# Fitting an antibody Fv to a zinc finger protein

The target is a DNA-binding phage zinc finger domain-containing protein from Pseudonocardiaceae, or possibly one domain of it.

Target sequence (residues cited without a prefix): MTPRQREEYRLSTYAEREQLREIAQTVPCPEPPLGCGRPADEPCVNRIGEPLKHMDHTSRLRRAQAAKDPS

Starting Fv (heavy chain H:, light chain L:, each numbered sequentially): VH: DVHLQESGPGLVKPSQSLSLTCYVTGYSILSALLWTWIRQFPGNKLEWMGYIALFGGTEYNPSLKNRISITRDTSKNQFFLKLNSVTAEDTASYYCAASRRSGDTYKPYWGQGTTLTVSS VL: QIVLTQSPAIMSASPGEKVTLTCSASSTSSPGSFYWYQQKPGSSPKLWIYSTSNLASGVPARFSGSGSGTSYSLTISSLEAEDGASYFCHQAYYNTRTFGGGTKLEIK

Computed backbone of the complex, before any changes:
Amino acid sequence: MTPRQREEYRLSTYAEREQLREIAQTVPCPEPPLGCGRPADEPCVNRIGEPLKHMDHTSRLRRAQAAKDPS
Amino acid sequence: DVHLQESGPGLVKPSQSLSLTCYVTGYSILSALLWTWIRQFPGNKLEWMGYIALFGGTEYNPSLKNRISITRDTSKNQFFLKLNSVTAEDTASYYCAASRRSGDTYKPYWGQGTTLTVSS
Amino acid sequence: QIVLTQSPAIMSASPGEKVTLTCSASSTSSPGSFYWYQQKPGSSPKLWIYSTSNLASGVPARFSGSGSGTSYSLTISSLEAEDGASYFCHQAYYNTRTFGGGTKLEIK
């Protein structure tokens, strides 16, 4: 992989993570212990109240995807 | 370039419903994650009223939950507030807002505000 | 609901002074979900500081924010005449989002 190809891959992966965070943040996070209970458009936090850096809780993303694609 | 403007009747009688429209130009409302209404009472106190989210979920201030409805029309690039059974305590300036947190960046857009008076 | 208390309601200071506005929360919040708004008469509130310490676009570098838990502050290192306004704290850590009552900063 060339230096240019590595950079393009890195940017694509970052964009995918940010897209998933935006989808997750369309809903409140599930209450503990499944999630952190934070409101829509607000980032998830860890157990000591610090914002998660990369991804919100998986349970939140699943809730948001169910709202996006109801069955 | 982005502009939000609230519009409504200005005056509503007690026990009726108020309806407000947020007109959005220079920005697609589908680019936001939340469409929010906030009001400011005489004396400057601010109250968050609620939102509708990108995929249709709503969250309302519990003090308003029985009387509030927030909706949107993406084909018109507008979103709406309806508040039923109003009293003089609902007299306020009403603001709409559209927001999207993107990574470490947060740039909410607020409307200009419109005053709504509830009076006989 | 989480009550945000800002005291005093009115504060006066002279240009060049260091000013600190405080906001006390009735329950623990997170820096990531804590905000400050500035409002001048006749205008809508404007986002001033987000996530406790991040300055919104166009906000002068003399402003700073700090805090955690139940105690948050906005500091102006050297007050300028244009800083006269009402400042509101805001939390969105809980589902019911709330604002403080505001502090009106008057320039002497």

All structures and binding effects described here are computed predictions, and none has been measured.

## Around the target's Gly37–Glu42 loop

Q: How would you classify the effect of H:Leu34→His + L:Tyr35→His on predicted affinity: enhancing, neutral or detrimental?

A: Strongly detrimental, so the starting design remains the current lead. In it, H:Leu34 rests against Ala40 and Asp41, while L:Tyr35 lies against Glu42 and hydrogen-bonds to it. The shorter histidine may not reach Glu42, but the variant cannot be placed reliably, and neither mutation is tested alone.

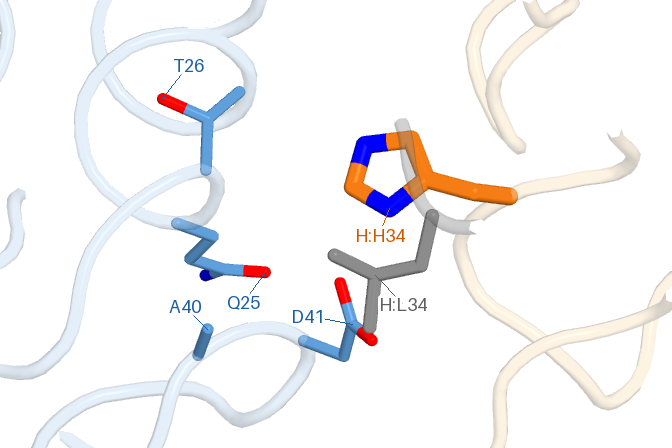
H:Leu34→His near Thr26, Ala40 and Asp41, with the old side chain gray, the new one orange and target residues blue. Here and below, any dashes link polar atoms that lie close in one sampled model; some don't hold up in repeat predictions, and the text doesn't count them.

Q: Consider L:Ser33→Tyr + L:Tyr35→Arg. Does it raise, lower or preserve predicted binding?

A: It lowers it sharply. Both original residues hydrogen-bond to Glu42. Arginine could in principle pair with that carboxylate, yet no dependable complex emerges, suggesting that well-placed hydroxyls matter more here than added charge.

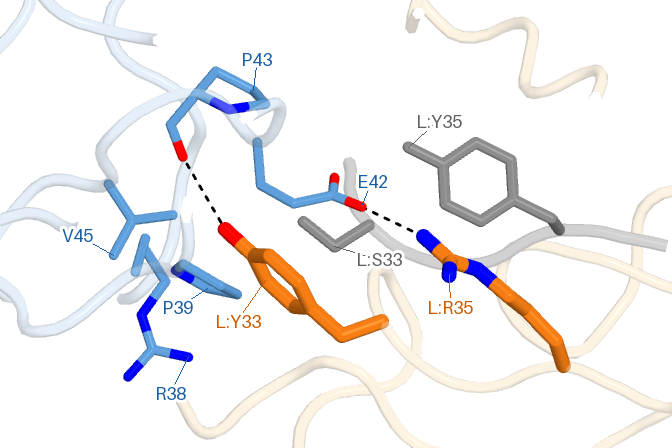
L:Ser33→Tyr + L:Tyr35→Arg near Arg38, Glu42 and Pro43.

Q: Could L:Pro31→Thr + L:Ala92→Leu cost the binder some of its modelled grip?

A: No, the predicted grip tightens, and both mutations enter the current lead. L:Thr31 meets Gly37, whereas the proline had no lasting contact. L:Leu92 settles against Pro39, which alanine only grazed, plausibly filling a nonpolar gap. Heavy-chain contacts also rearrange, so the gain has no single clear source.

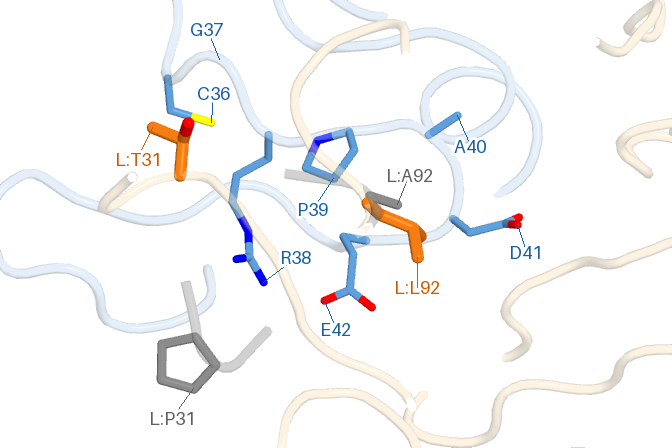
L:Pro31→Thr + L:Ala92→Leu near Gly37, Arg38 and Pro39.

Q: After H:Ser99→Lys + L:Thr31→Trp + L:Ser51→Leu, is the Fv expected to bind worse than the current lead?

A: Yes, it is predicted to bind worse. H:Lys99 replaces a hydrogen bond to Asp41 with a salt bridge and a bond to its backbone, and L:Trp31 spreads over Glu31, Pro32 and Gly37. However, L:Leu51 gives up serine's hydrogen bond to Glu42, and H:Phe55 loses Ala64, Gln65 and Asp69. These losses may outweigh the additions.

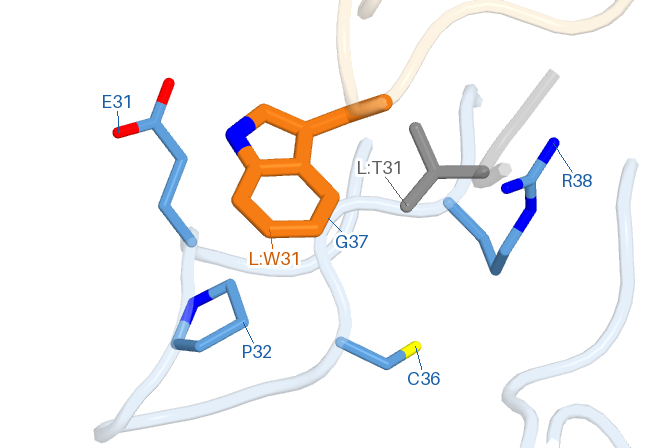
L:Thr31→Trp near Glu31, Pro32 and Gly37.

## CDR-L3 and the surface around Pro28 and Pro39

Q: Is H:Tyr51→Trp + L:Tyr94→His enhancing, neutral or detrimental for computed affinity?

A: Highly detrimental. In the current lead, H:Tyr51 touches Ala40, while L:Tyr94 covers Pro28, Glu31 and Gly37 and hydrogen-bonds to Arg63. Tryptophan may be too wide or histidine too short, though the modelled complex is too uncertain to tell.

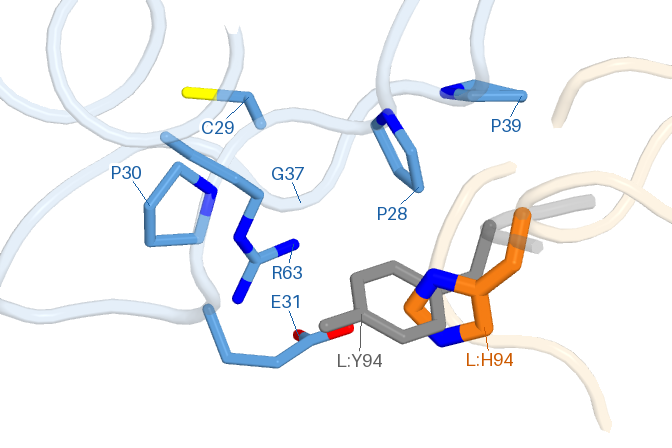
L:Tyr94→His near Pro28, Glu31, Gly37 and Arg63.

Q: Take H:Ser102→Val + L:Leu92→Phe. Does predicted binding rise, fall or hold?

A: It falls steeply, leaving no trustworthy binding arrangement. Valine lacks the hydroxyl that H:Ser102 can offer Glu22, and a rigid phenyl ring may crowd Pro39 where leucine fits. Either could contribute.

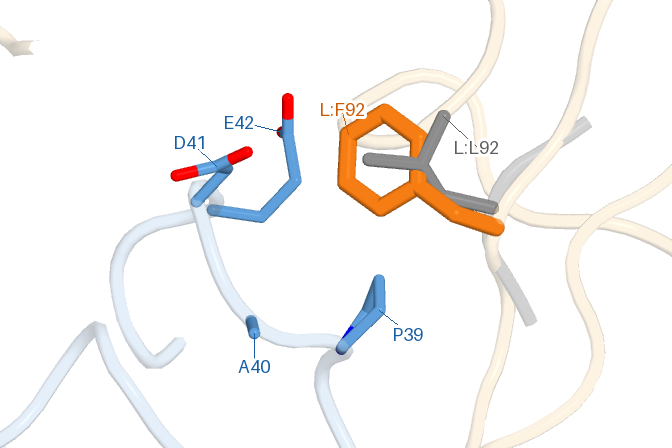
L:Leu92→Phe superimposed near Pro39, Asp41 and Glu42.

Q: Could L:Tyr93→Trp + L:Tyr94→Lys loosen the binder's modelled grip?

A: Yes, the predicted grip loosens greatly, and the Fv finds no convincing position. L:Tyr93 only brushes Pro39, so the likelier cost is losing the broad ring of L:Tyr94 and putting a positive charge near Arg63. The larger tryptophan could also interfere.

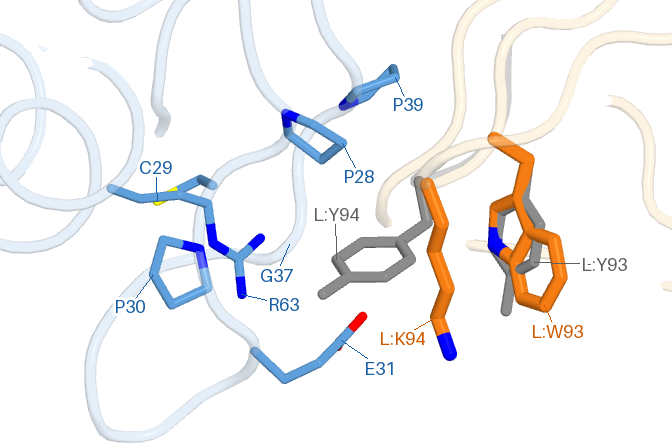
L:Tyr93→Trp + L:Tyr94→Lys near Pro28, Pro39 and Arg63.

## CDR-L1 and the heavy-chain loops

Q: Does H:Leu33→His + L:Ser30→Tyr + L:Gly32→Ala make a worse predicted binder than the current lead?

A: No, it is predicted to bind better, and all three mutations carry forward. L:Tyr30 reaches Gly49, where serine had no stable partner. L:Ala32 keeps the backbone hydrogen bond to Arg38, and L:Thr31 trades its Gly37 contact for a similar bond. Longer reach and a stiffer loop may both help. Neither residue at H:33 engages the target consistently.

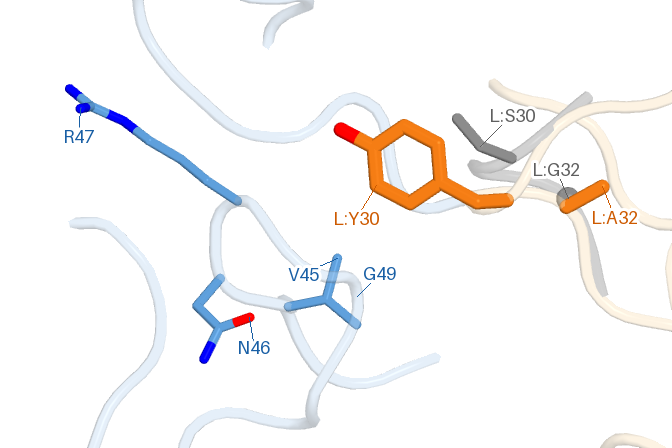
L:Ser30→Tyr + L:Gly32→Ala near Val45, Arg47 and Gly49.

Q: How would you class H:Phe55→His + L:Thr31→Ile for predicted affinity: enhancing, neutral or detrimental?

A: Severely detrimental. H:Phe55 lies across Ala64, Gln65 and Ala67 and bonds backbone to backbone with Lys68. Histidine keeps only Ala67, perhaps because a smaller, polar ring covers this helix end poorly. L:Ile31 retains the backbone bond to Arg38 but shifts its packing to Gly37, and L:Arg97 loses its salt bridge with Asp41.

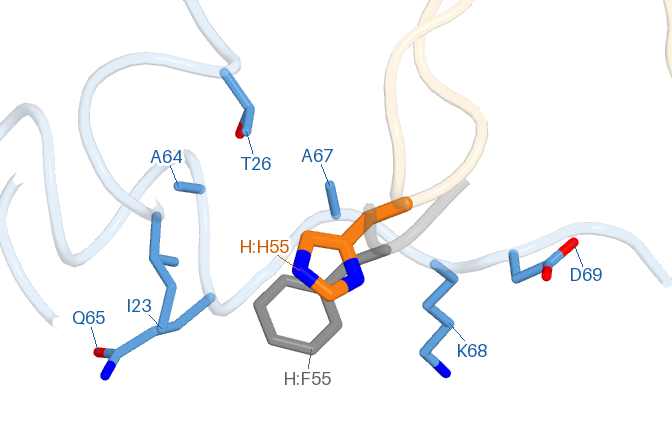
H:Phe55→His near Ala64, Gln65, Ala67 and Lys68.

## The target's acidic residues and their surroundings

Q: Consider H:Ser102→Tyr + L:Arg97→Ser. Is computed binding raised, lowered or preserved?

A: Lowered by a wide margin. The hydrogen bond from H:Ser102 to Glu22 disappears, as do L:Arg97's bond to the Ala40 backbone and its salt bridge with Asp41. Neither replacement holds a contact, and the Fv shifts on the target. Serine presumably lacks the reach and charge to stand in for arginine.

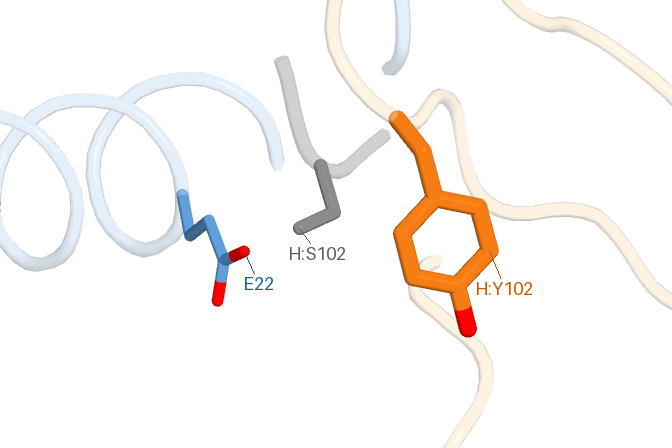
H:Ser102→Tyr near Glu22.

Q: Might H:Gly56→Tyr + L:Tyr30→Asp cost the Fv some of its predicted grip?

A: Yes, a great deal, and its placement becomes unreliable. H:Gly56 skims Lys68 and Asp69, where a large ring may not fit. Aspartate removes the ring lying on Gly49 and adds negative charge facing an already acidic site. Both explanations are tentative.

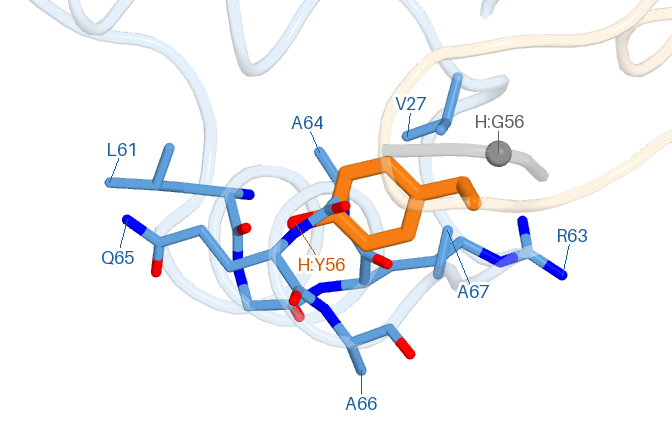
H:Gly56→Tyr superimposed near Ala64, Gln65 and Ala67.

Q: With H:Tyr51→Phe + H:Arg100→Leu, is modelled binding worse than in the current lead?

A: Yes, it is predicted to be far worse. Leucine cannot reproduce H:Arg100's salt bridge with Glu22, and H:Phe51 no longer rests on Ala40. H:Phe55 also leaves Ala64 and Gln65. The lost charge pair is a plausible cause, although the tyrosine hydroxyl may matter too.

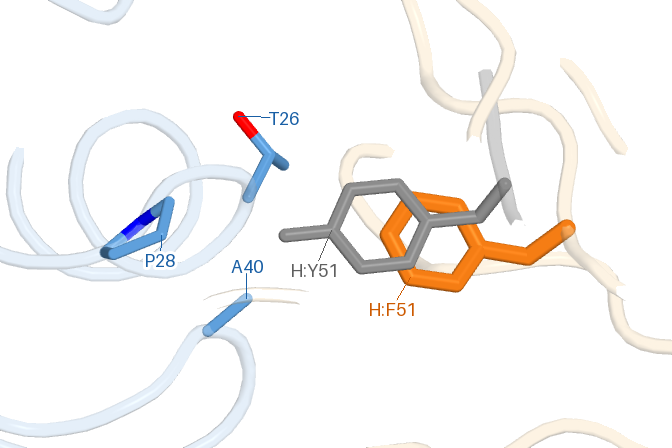
H:Tyr51→Phe near Thr26, Pro28 and Ala40.

Q: Is the predicted effect of H:Gly103→Leu + L:Tyr35→Leu on affinity enhancing, neutral or detrimental?

A: Strongly detrimental, with no credible complex to inspect. H:Gly103 scarcely meets Glu18, but its flexibility may serve the loop. Leucine at L:35 cannot hydrogen-bond to Glu42. Histidine, arginine and leucine there all accompany large losses, which implicates the tyrosine without isolating it.

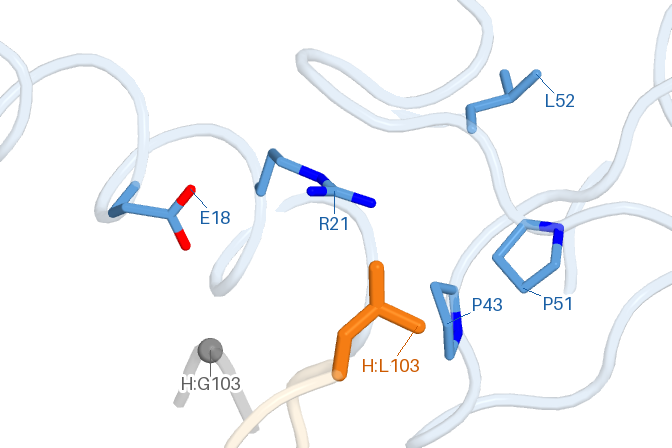
H:Gly103→Leu superimposed near Glu18, Arg21 and Pro43.

Q: Take H:Leu34→His + H:Ile52→Lys + H:Ser102→Arg. Does it raise, lower or preserve expected binding?

A: It roughly preserves it, and the current lead stays. H:His34 hydrogen-bonds to Asp41 and the Thr26 backbone, where leucine only packed. H:Lys52 turns a faint contact with Asp69 into a salt bridge. Possibly offsetting this, H:Arg102 touches Glu22 without serine's hydrogen bond, H:Tyr51 leaves Ala40, and H:Ala53 leaves Thr26. Histidine at H:34 is tolerable in this setting, which casts more suspicion on L:Tyr35→His in the first trial.

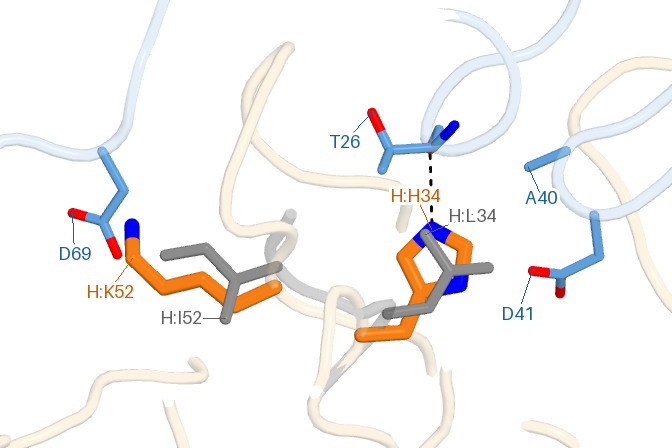
H:Leu34→His + H:Ile52→Lys near Thr26, Asp41 and Asp69.

## Both chains along Arg38–Glu42

Q: Could L:Thr31→Pro + L:Ala32→Gly + L:Leu92→Lys weaken the computed grip?

A: Yes, the predicted grip loosens. L:Pro31 keeps a backbone bond to Arg38 but stops packing against it, and L:Gly32 loses alanine's backbone bond. L:Lys92 stays on Pro39 and adds salt bridges with Asp41 and Glu42, while L:Tyr35 loses its packing on Glu42. The new charge pairs may not repay these losses and the cost of stripping water from lysine.

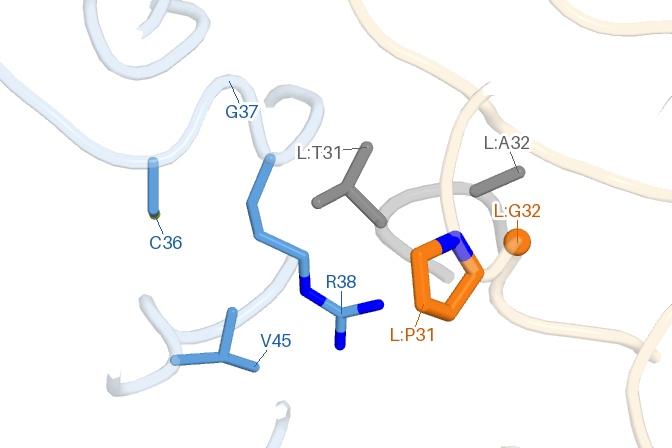
L:Thr31→Pro + L:Ala32→Gly near Gly37, Arg38 and Val45.

Q: Is the Fv a worse predicted binder than the current lead after H:Tyr106→Leu + H:Pro108→Asn?

A: No, it is predicted to bind better, and it becomes the current lead. H:Leu106 stays against Asp41 without tyrosine's hydrogen bond, H:108 has no persistent target contact before or after, and H:Thr58 newly meets Pro70. These contacts do not readily explain the gain. Replacing proline may let CDR-H3 settle more comfortably.

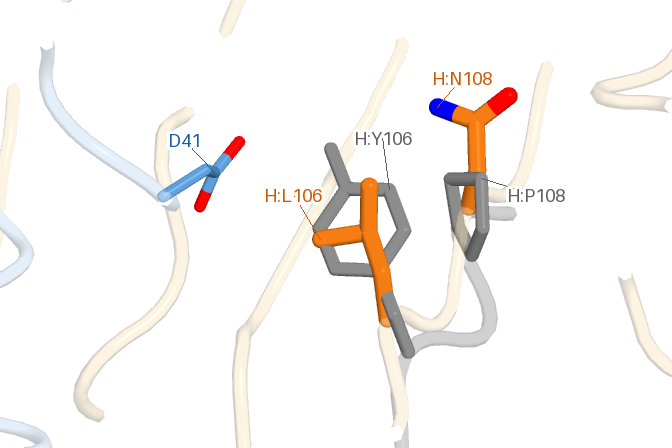
H:Tyr106→Leu + H:Pro108→Asn shown with Asp41.

Q: How would you classify H:Arg101→Tyr + L:Tyr94→Phe for modelled affinity: enhancing, neutral or detrimental?

A: Heavily detrimental. H:Tyr101 touches Asp41 and Pro43 but forfeits arginine's salt bridge with Glu42 and its bond to the Asp41 backbone. L:Phe94 keeps tyrosine's packing but lacks the hydroxyl for Arg63. Some heavy-chain contacts around Ala67–Pro70 also vanish. Packing alone appears insufficient at one or both mutated positions.

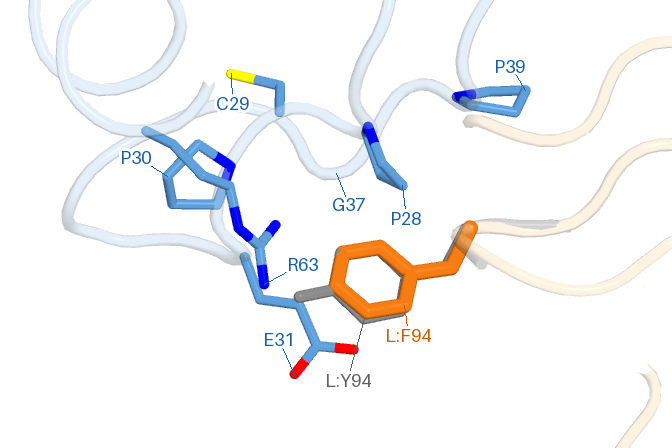
L:Tyr94→Phe near Pro28, Glu31, Gly37 and Arg63.

## The whole interface

The best design combines L:Pro31→Thr + L:Ala92→Leu, then H:Leu33→His + L:Ser30→Tyr + L:Gly32→Ala, then H:Tyr106→Leu + H:Pro108→Asn. It is predicted to bind far better than the starting Fv, and its interface is modelled with confidence.

Its sequence: VH: DVHLQESGPGLVKPSQSLSLTCYVTGYSILSAHLWTWIRQFPGNKLEWMGYIALFGGTEYNPSLKNRISITRDTSKNQFFLKLNSVTAEDTASYYCAASRRSGDTLKNYWGQGTTLTVSS VL: QIVLTQSPAIMSASPGEKVTLTCSASSTSYTASFYWYQQKPGSSPKLWIYSTSNLASGVPARFSGSGSGTSYSLTISSLEAEDGASYFCHQLYYNTRTFGGGTKLEIK

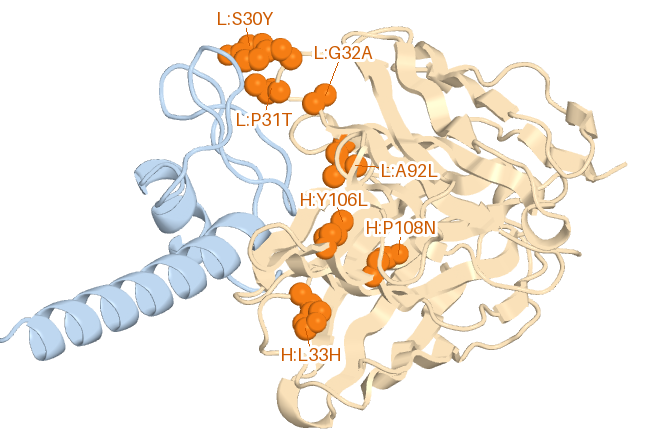
The final complex, with the target pale blue, the binder pale orange and side chains that differ from the start as orange spheres.

The predictions favor surrounding the target's acidic residues with well-placed hydroxyls and arginines. Asp41 takes H:Ser99 and L:Arg97, while Glu42 takes H:Arg101, L:Ser33, L:Tyr35 and L:Ser51. Glu22 pairs with H:Arg100 and H:Ser102, and Asp69 with the framework residue H:Arg72.

Around these polar contacts, they favor fitted packing: leucine at L:92 on Pro39, leucine at H:106 on Asp41, phenylalanine at H:55 across Ala64, Gln65 and Ala67, and tyrosine at L:94, which both covers Pro28 and bonds to Arg63. In CDR-L1, they favor L:Tyr30 reaching Gly49, with L:Thr31 and L:Ala32 presenting their backbone to Arg38.

They disfavor designs that remove the arginine salt bridges, replace L:Tyr35 or L:Tyr94, or put bulky residues at H:Gly56 or H:Gly103. Extra salt bridges bring no net predicted gain when existing contacts are lost alongside them. Because every trial combines mutations, each preference at a single position remains an inference.